# Fitting a minibinder to the helical face of MntR

The site on MntR, a transcriptional regulator from Bacteroidota, mixes oily and aromatic side chains with charged and polar ones. A binder must displace water from this uneven surface and offer each group it covers something in return.

Target sequence: MKNESSTVENYIKTIYSLCDKNGKTTVSAVAERLQNNPASVSNMVRRLHEKGLLENKSKLILSKEGNLLARQLIRKHRLWETFLVRVLNFKWEEVHDIAEQLEHVHSPLLTERLPVFLKYPKFDPHGDPIPDKKGNLPDLNAIPLTEAEVDQLYIFRSVATDKSDFLNYLNKKGLQLGQKWKVTEKEEFDGSVKLLIDENREVYFSETVAQNF

Starting minibinder: MRRLSERTRRKLARIARRYGPDPRVIDMLGVIDREDAEQFLRIFERRREERGSERSSSGRFMVAVFEVLLE

Structure prediction before any mutation:
């Protein structure tokens, strides 16, 4: 894979993360996410297309090459998060910003050694799937909490956001991946959810909180 | 790691025992070249500066390892 600048890499990853079901996003959405003015974003989009990383400039559709680059960056990011948490005992709310910097380091030997050292993890500390070398994602086989059936037993496998304040909220509530969760009540009026955790204690989530699972 | 002197490997082993992660971390990190080690060191030093007086043992471990690798 050709080494690209961190700026190009950040654009490609951002476009990938913002794409809808049809693979489309907008200059406006990218500008907002990157906190850049739209003129700078439009200029970079033109360059990305000239580099063969976009197949369509107006809809911001990644080419095959751009898509693979994005998935390889996501792979490096999630492997580094896993290393920081599992090996260096960083907390799961601390690792995103560090991994953002580490993903741009171009060290082929370390990129090969890191997954071996970690014993080929399929999911990162937030439960997000880690792409393989070809960019293929493992199947999470999970549903949103708001779609869970009452009185069915589930396993808490991932969060929809890795924002520090949300993860700190989970820490304070003693909530962690791998716990057994059973929805005991859904309130139709306000969308709130009552859960039984590890067959032991009850926790209540407003609809807003529940939507982050 | 054939590229690391015995003296360097002993220093790194002492760091691993003092700061606590799996000693096999040293073997993995020892494959990086000098330019990459400098980049990693800057990342962890910048994190310390941005967080003020953060003194986590994990951050100090990474700084100590890369400082030895850059000797």
């Amino acid at each position: 894979m050709k080494n690209e600048s961190s700026t190009v890499e950040n654009y490609i990853k951002t476009i990938y993360s913002l794409c809808d079901k049809n693979g489309k996003t907008t200059v406006s959405a990218v500008a907002e996410r990157l906190q850049n003015n739209p003129a700078s974003v439009s200029n970079m989009v033109r360059r990305l297309h000239e580099k063969g990383l976009l197949e369509n400039k107006s809809k911001l559709i990644l080419s095959k090459e751009g898509n693979l680059l994005a998935r390889q960056l996501i792979r490096k990011h999630r492997l580094w998060e896993t290393f920081l948490v599992r090996v260096l005992n960083f907390k799961w709310e601390e690792v995103h910003d560090i991994a953002e910097q580490l993903e741009h380091v171009h060290s082929p030997l370390l990129t090969e050694r890191l997954p071996v050292f970690l014993k080929y993890p399929k999911f990162d500390p937030h439960g997000d799937p880690i792409p393989d070398k070809k960019g293929n994602l493992p199947d999470l086989n999970a549903i949103p909490l708001t779609e869970a059936e009452v009185d069915q037993l589930y396993i808490f496998r991932s969060v929809a956001t890795d924002k520090s304040d949300f993860l700190n909220y989970l820490n304070k509530k003693g909530l962690q991946l791998g716990q057994k969760w059973k929805v005991t009540e859904k309130e139709e009026f306000d969308g709130s959810v009552k859960l039984l955790i590890d067959e032991n204690r009850e926790v209540y989530f407003s609809e807003t909180v529940a939507q982050n699972f | 790691m054939r590229r690391l002197s015995e003296r360097t490997r002993r220093k790194l082993a002492r760091i691993a025992r003092r700061y606590g992660p799996d000693p096999r971390v040293i073997d993995m990190l020892g494959v990086i070249d000098r330019e990459d080690a400098e980049q990693f060191l800057r990342i962890f030093e910048r994190r310390r500066e941005e967080r003020g007086s953060e003194r986590s043992s994990s951050g100090r471990f990474m700084v100590a390892v890369f400082e030895v690798l850059l000797e």

Nothing here was measured, and both structures and outcomes are computed predictions. Residues numbered up to 71 belong to the binder, and those from 80 upward to the target. Each step mutates the working design, the best variant so far, and only improvements are carried forward.

## The surface around target V105, L110 and F117

Q: What does D36R+M62F do, in helices 3 and 4?

A: It underperforms in silico. D36 lies against V105 and hydrogen-bonds to S107, while M62 touches L88. The variant has no reliable pose, so either mutation could be responsible.

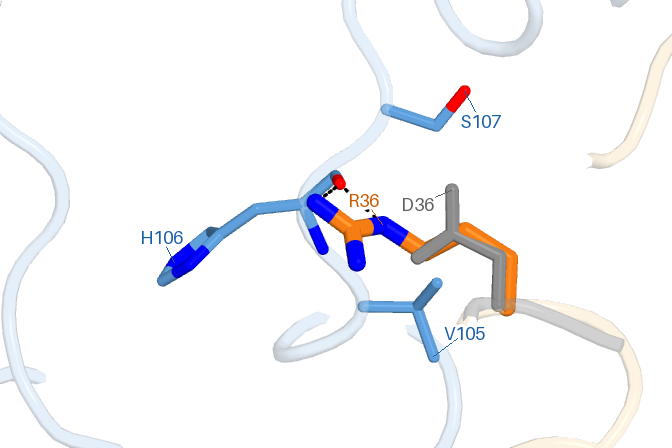
D36R near target V105, H106 and S107, with the old side chain gray, the new one orange and target residues blue. These views use one predicted model apiece and draw its polar contacts as dashes; only those that persist from model to model count as bonds in the text.

Q: What about I32R, in the loop after helix 2?

A: Predicted affinity is lower. I32 rests on L110, and with arginine the binder's placement becomes uncertain. A charged group is probably a poor partner for that leucine.

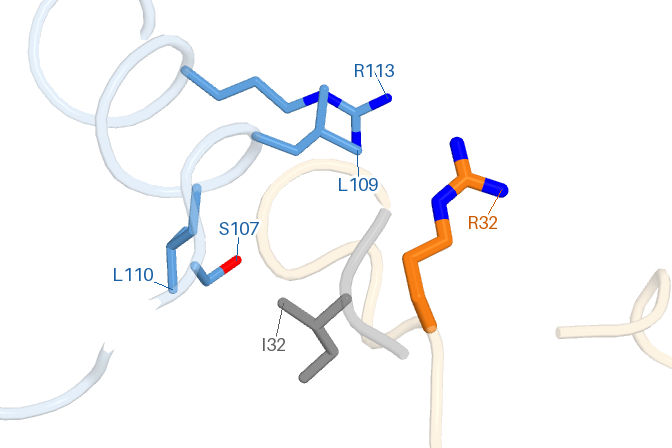
I32R near target L109, L110 and R113.

Q: How does M28K fare in helix 2?

A: It underperforms badly in silico. M28 nestles among F83, L110, R113, L114 and F117, whereas the variant finds no convincing pose. Lysine would bring a charge into a largely oily pocket, beside an already positive arginine.

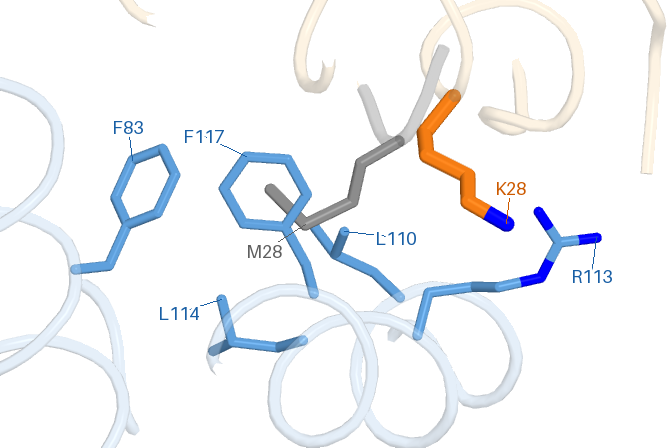
M28K overlaid on the earlier pose, among target F83, L110, R113, L114 and F117.

Q: What follows from F40L in helix 3?

A: Predicted affinity is higher, and L40 joins the working design. Phenylalanine touches W80, V105 and L110, while leucine keeps W80 and V105. The smaller hydrophobe may fit more comfortably, though the contacts alone do not explain the gain.

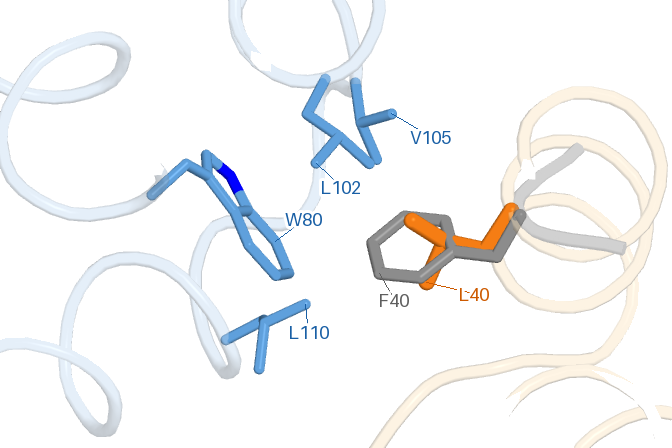
F40L beside target W80, L102, V105 and L110.

Q: And L29R, back in helix 2?

A: Predicted affinity is much lower. L29 only grazes L110, yet the variant cannot be placed reliably. So faint a contact explains little; perhaps arginine disturbs the binder's own packing.

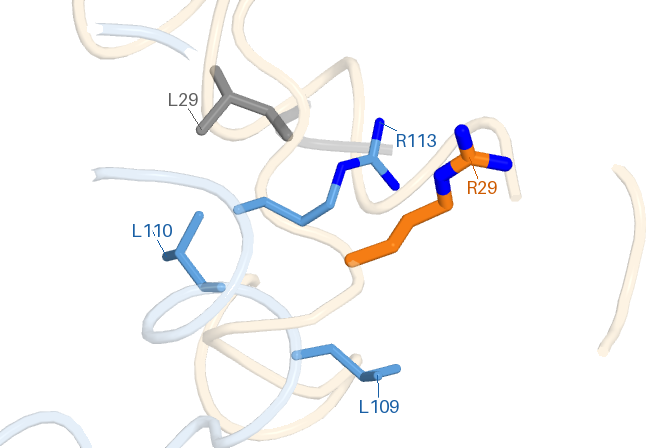
L29R overlaid on the earlier pose, near target L109, L110 and R113.

Q: What happens with D22A+V25E, in helix 2 and the loop before it?

A: The pair underperforms heavily in silico, leaving no dependable pose. D22 just brushes F117, while V25 sits against F83 and F117. Burying glutamate against those rings is a plausible cause, but this step does not isolate it.

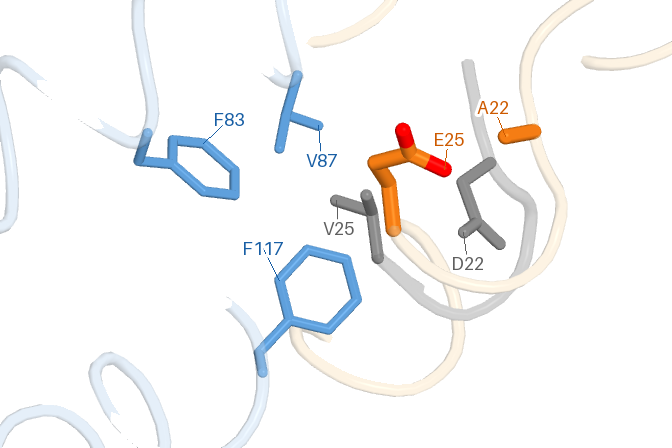
D22A+V25E near target F83, V87 and F117.

## Around the target's N89–K91 loop

Q: What does P21I+S58K bring?

A: It outperforms the working design in silico, and both mutations stay. In its binder loop, P21 only skims V87, whereas I21 lies against V87 and L88. In helix 4, S58 touches L88 and F90 and hydrogen-bonds to the L88 backbone; K58 instead touches N89 and F90 and forms a salt bridge with E94. Either change could supply the gain.

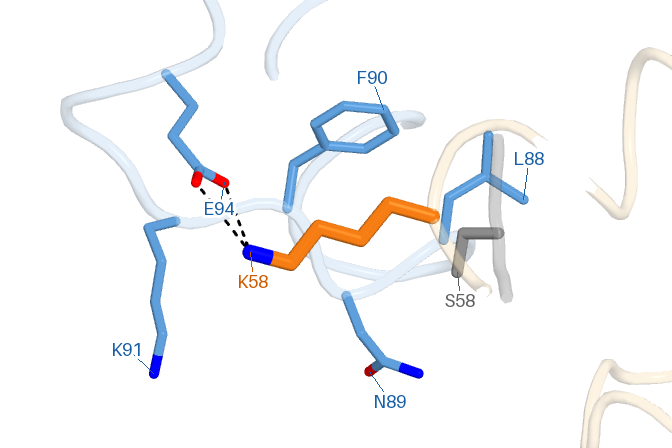
S58K beside target L88, N89, F90 and E94.

Q: How does helix 3 take R47P?

A: Predicted affinity is about the same, so R47 stays. Arginine touches I98, and proline makes no lasting target contact. This suggests that the arginine contributes little.

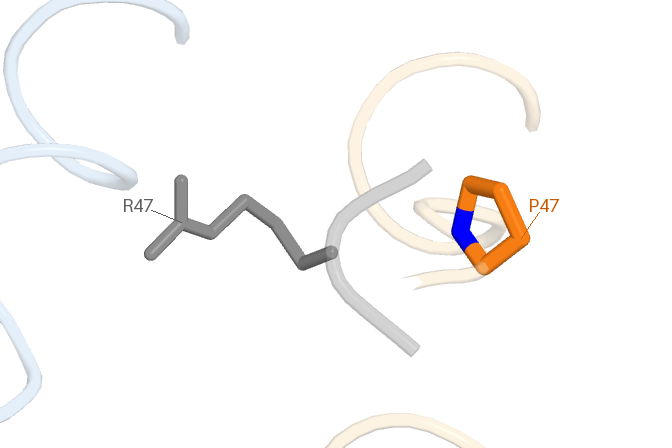
R47P, with the earlier binder overlaid on the new pose.

Q: What about I21V+K58A?

A: The pair ties in silico and is not kept. V21 retains L88 but loses V87, while A58 gives up N89 and the E94 salt bridge and rests on L88 and F90. The salt bridge therefore seems dispensable, although the two mutations could offset each other.

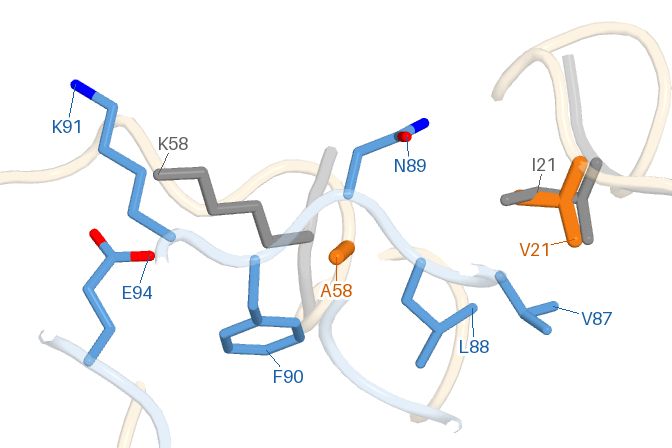
I21V+K58A near target V87, L88, F90 and E94.

## Where binder helices 2 and 3 meet the target

Q: What is the effect of D22M+F44Y?

A: Predicted affinity is far lower. Loop residue D22 now leans on F117, and F44 of helix 3 on L84 and L102; the variant has no trustworthy pose. Tyrosine's hydroxyl may be stranded among leucines, but D22M could also be to blame.

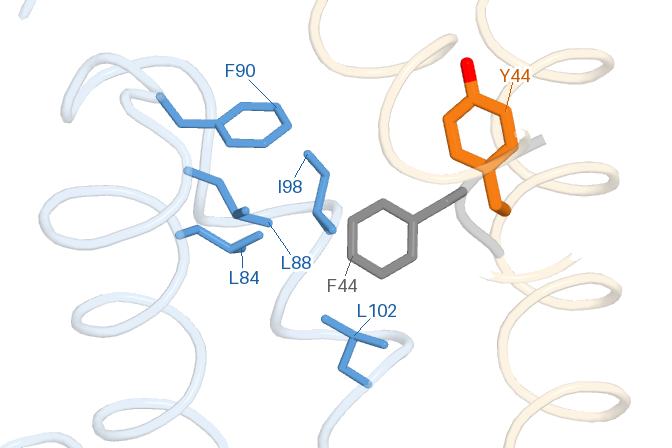
F44Y among target L84, L88, I98 and L102.

Q: How does M28F compare?

A: It performs about equally in silico, so M28 remains. Phenylalanine meets the same pocket residues, while V25 gains contact with V87 and F44 with I98. The pocket apparently accepts either a flexible or an aromatic hydrophobe.

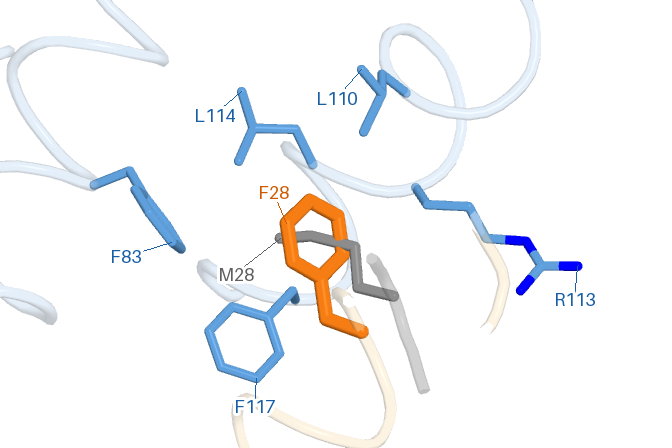
M28F among target F83, L110, R113, L114 and F117.

Q: What does R46Y do in helix 3?

A: Predicted affinity is essentially unchanged, and R46 is retained. Its hydrogen bond to Q101 gives way to a glancing touch, while F44 picks up I98. That bond may be worth little, since water can satisfy the same groups.

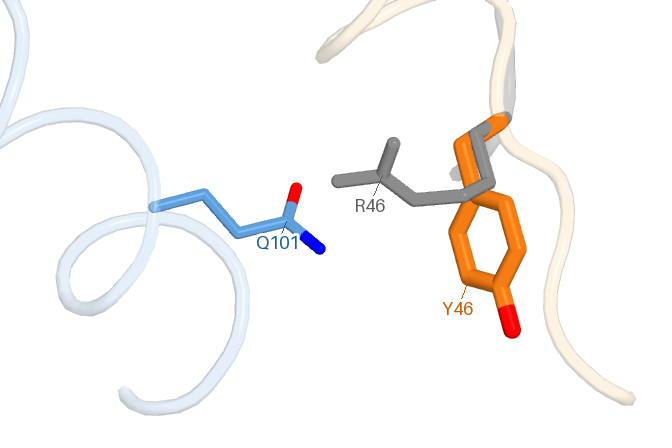
R46Y beside target Q101.

Q: And L40E?

A: It underperforms severely in silico. L40 rests against W80, and with glutamate no clear pose emerges. Since both phenylalanine and leucine are accommodated, the likely cost is stripping water from a carboxylate.

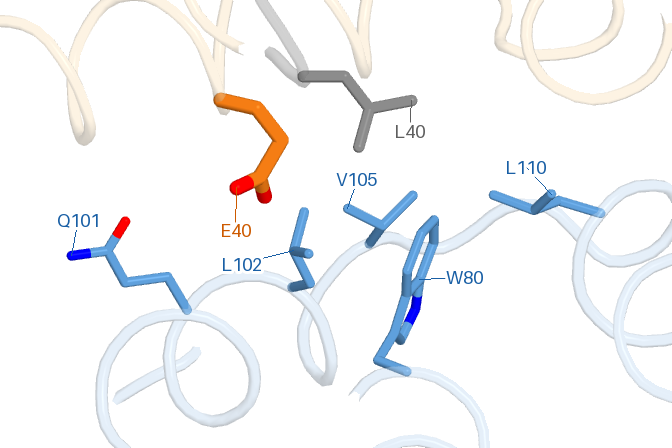
L40E near target W80, L102 and V105.

Q: What comes of M1V+R47W?

A: The result is level in silico, and neither mutation is kept. At the binder's tip, M1 grazes L109 and V1 holds no stable contact. W47 adds F90 to the existing I98 contact, and I43 and F44 also reach I98, so extra contacts need not raise predicted affinity.

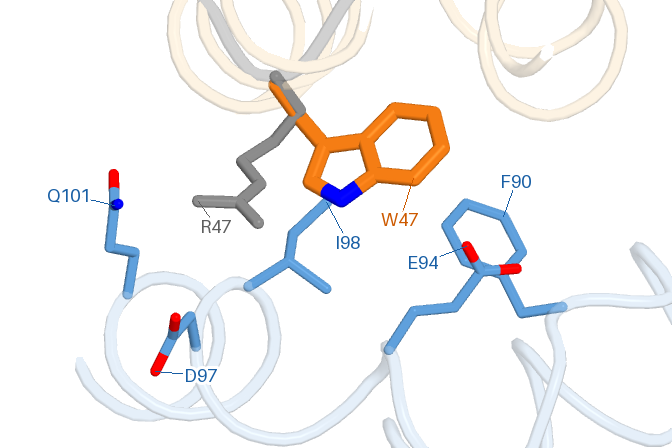
R47W near target F90, E94 and I98.

Q: How does I43E fare in helix 3?

A: Predicted affinity is sharply lower. I43 covers Q101 and L102, and the variant lacks a reliable placement. As one turn away at position 40, this face of the helix seems to resist an acid.

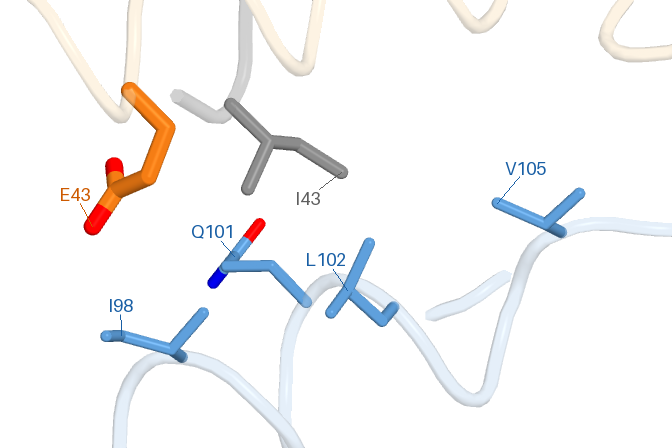
I43E near target I98, Q101, L102 and V105.

Q: What about R47V?

A: It outperforms in silico, and V47 enters the working design. Where arginine touches I98, valine touches both F90 and I98. Tryptophan does so too without benefit, so the explanation may lie nearby: F44 gains L88, and R55 hydrogen-bonds to the E94 backbone. A compact side chain perhaps lets these neighbours settle, even though E54 approaches the like-charged E94.

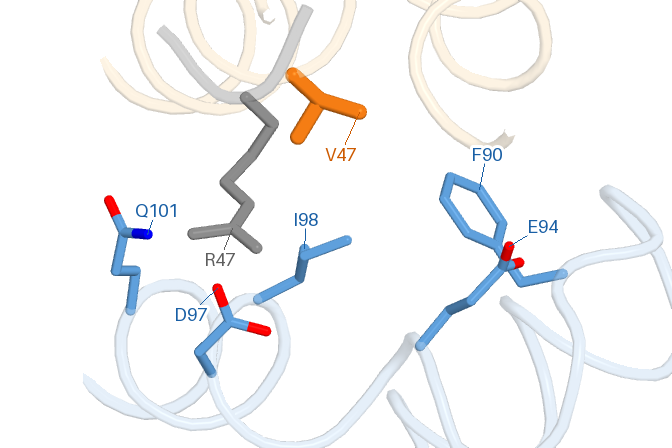
R47V near target F90, E94 and I98.

## The target helix bearing F83, V87 and L88

Q: What does M28Q do?

A: Predicted affinity is much lower. Glutamine hydrogen-bonds to R113 and keeps F117, but loses F83, L110 and L114. Elsewhere, F44 parts from L88 and M62 from F83. Glutamine is close to methionine in size, so polarity is the likely problem, as with lysine.

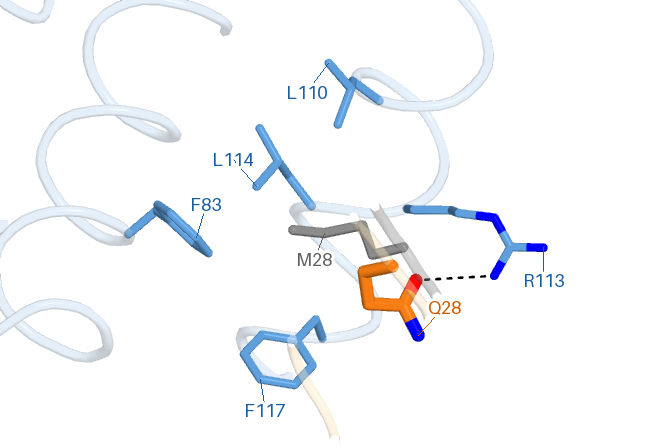
M28Q among target F83, L110, R113, L114 and F117.

Q: How does I21F compare?

A: It underperforms in silico. Phenylalanine keeps L88 but loses V87, and the F44–L88 and M62–F83 contacts disappear. Valine, tried alongside K58A, also loses V87 at no apparent cost, so the ring's bulk may be shifting the binder.

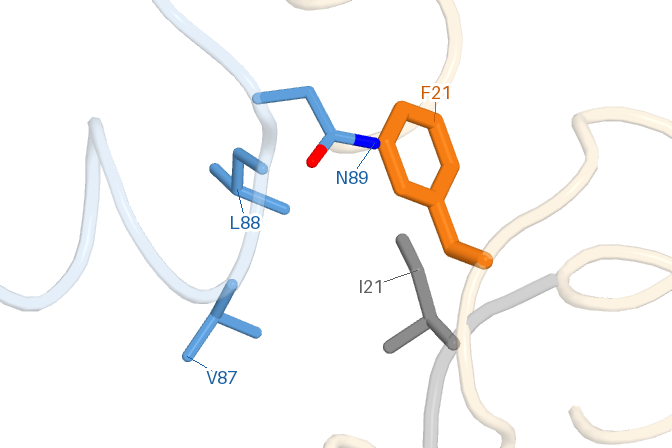
I21F beside target V87, L88 and N89.

## The interface as a whole

The best variant carries P21I+F40L+R47V+S58K. It far outperforms the starting design in silico, and its interface is predicted with confidence.

Final sequence: MRRLSERTRRKLARIARRYGIDPRVIDMLGVIDREDAEQLLRIFERVREERGSERSSKGRFMVAVFEVLLE

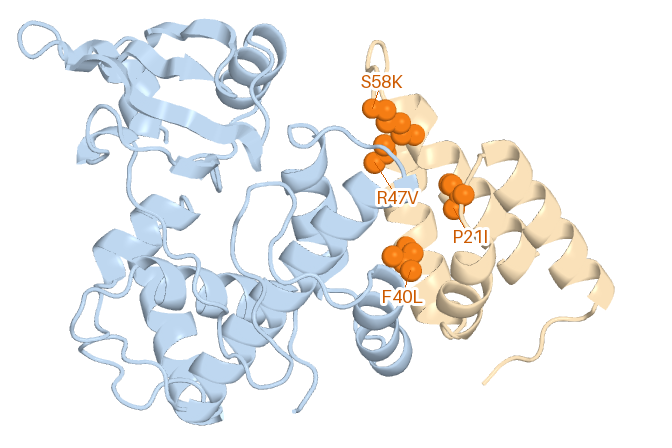
The final complex, with the target pale blue, the binder pale orange and side chains that differ from the start as orange spheres.

The predictions favor a hydrophobic centre on binder helices 2 and 3. That means methionine or phenylalanine at 28 for the F83–F117 pocket, leucine over phenylalanine at 40 against W80, and isoleucine at 43 against Q101 and L102. They also favor keeping L29 and I32 nonpolar. V25 and F44 appear to belong to this centre, though each is only mutated as part of a pair.

Toward the edge, they favor valine at 47 against F90 and I98, and isoleucine or valine at 21 near L88, paired with lysine or alanine respectively at 58. The polar contacts of R46 and K58 look replaceable. They disfavor a bulky ring at 21, arginine at 29 or 32, an acid at 40 or 43, and a polar or charged side chain at 28, even one that gains a hydrogen bond.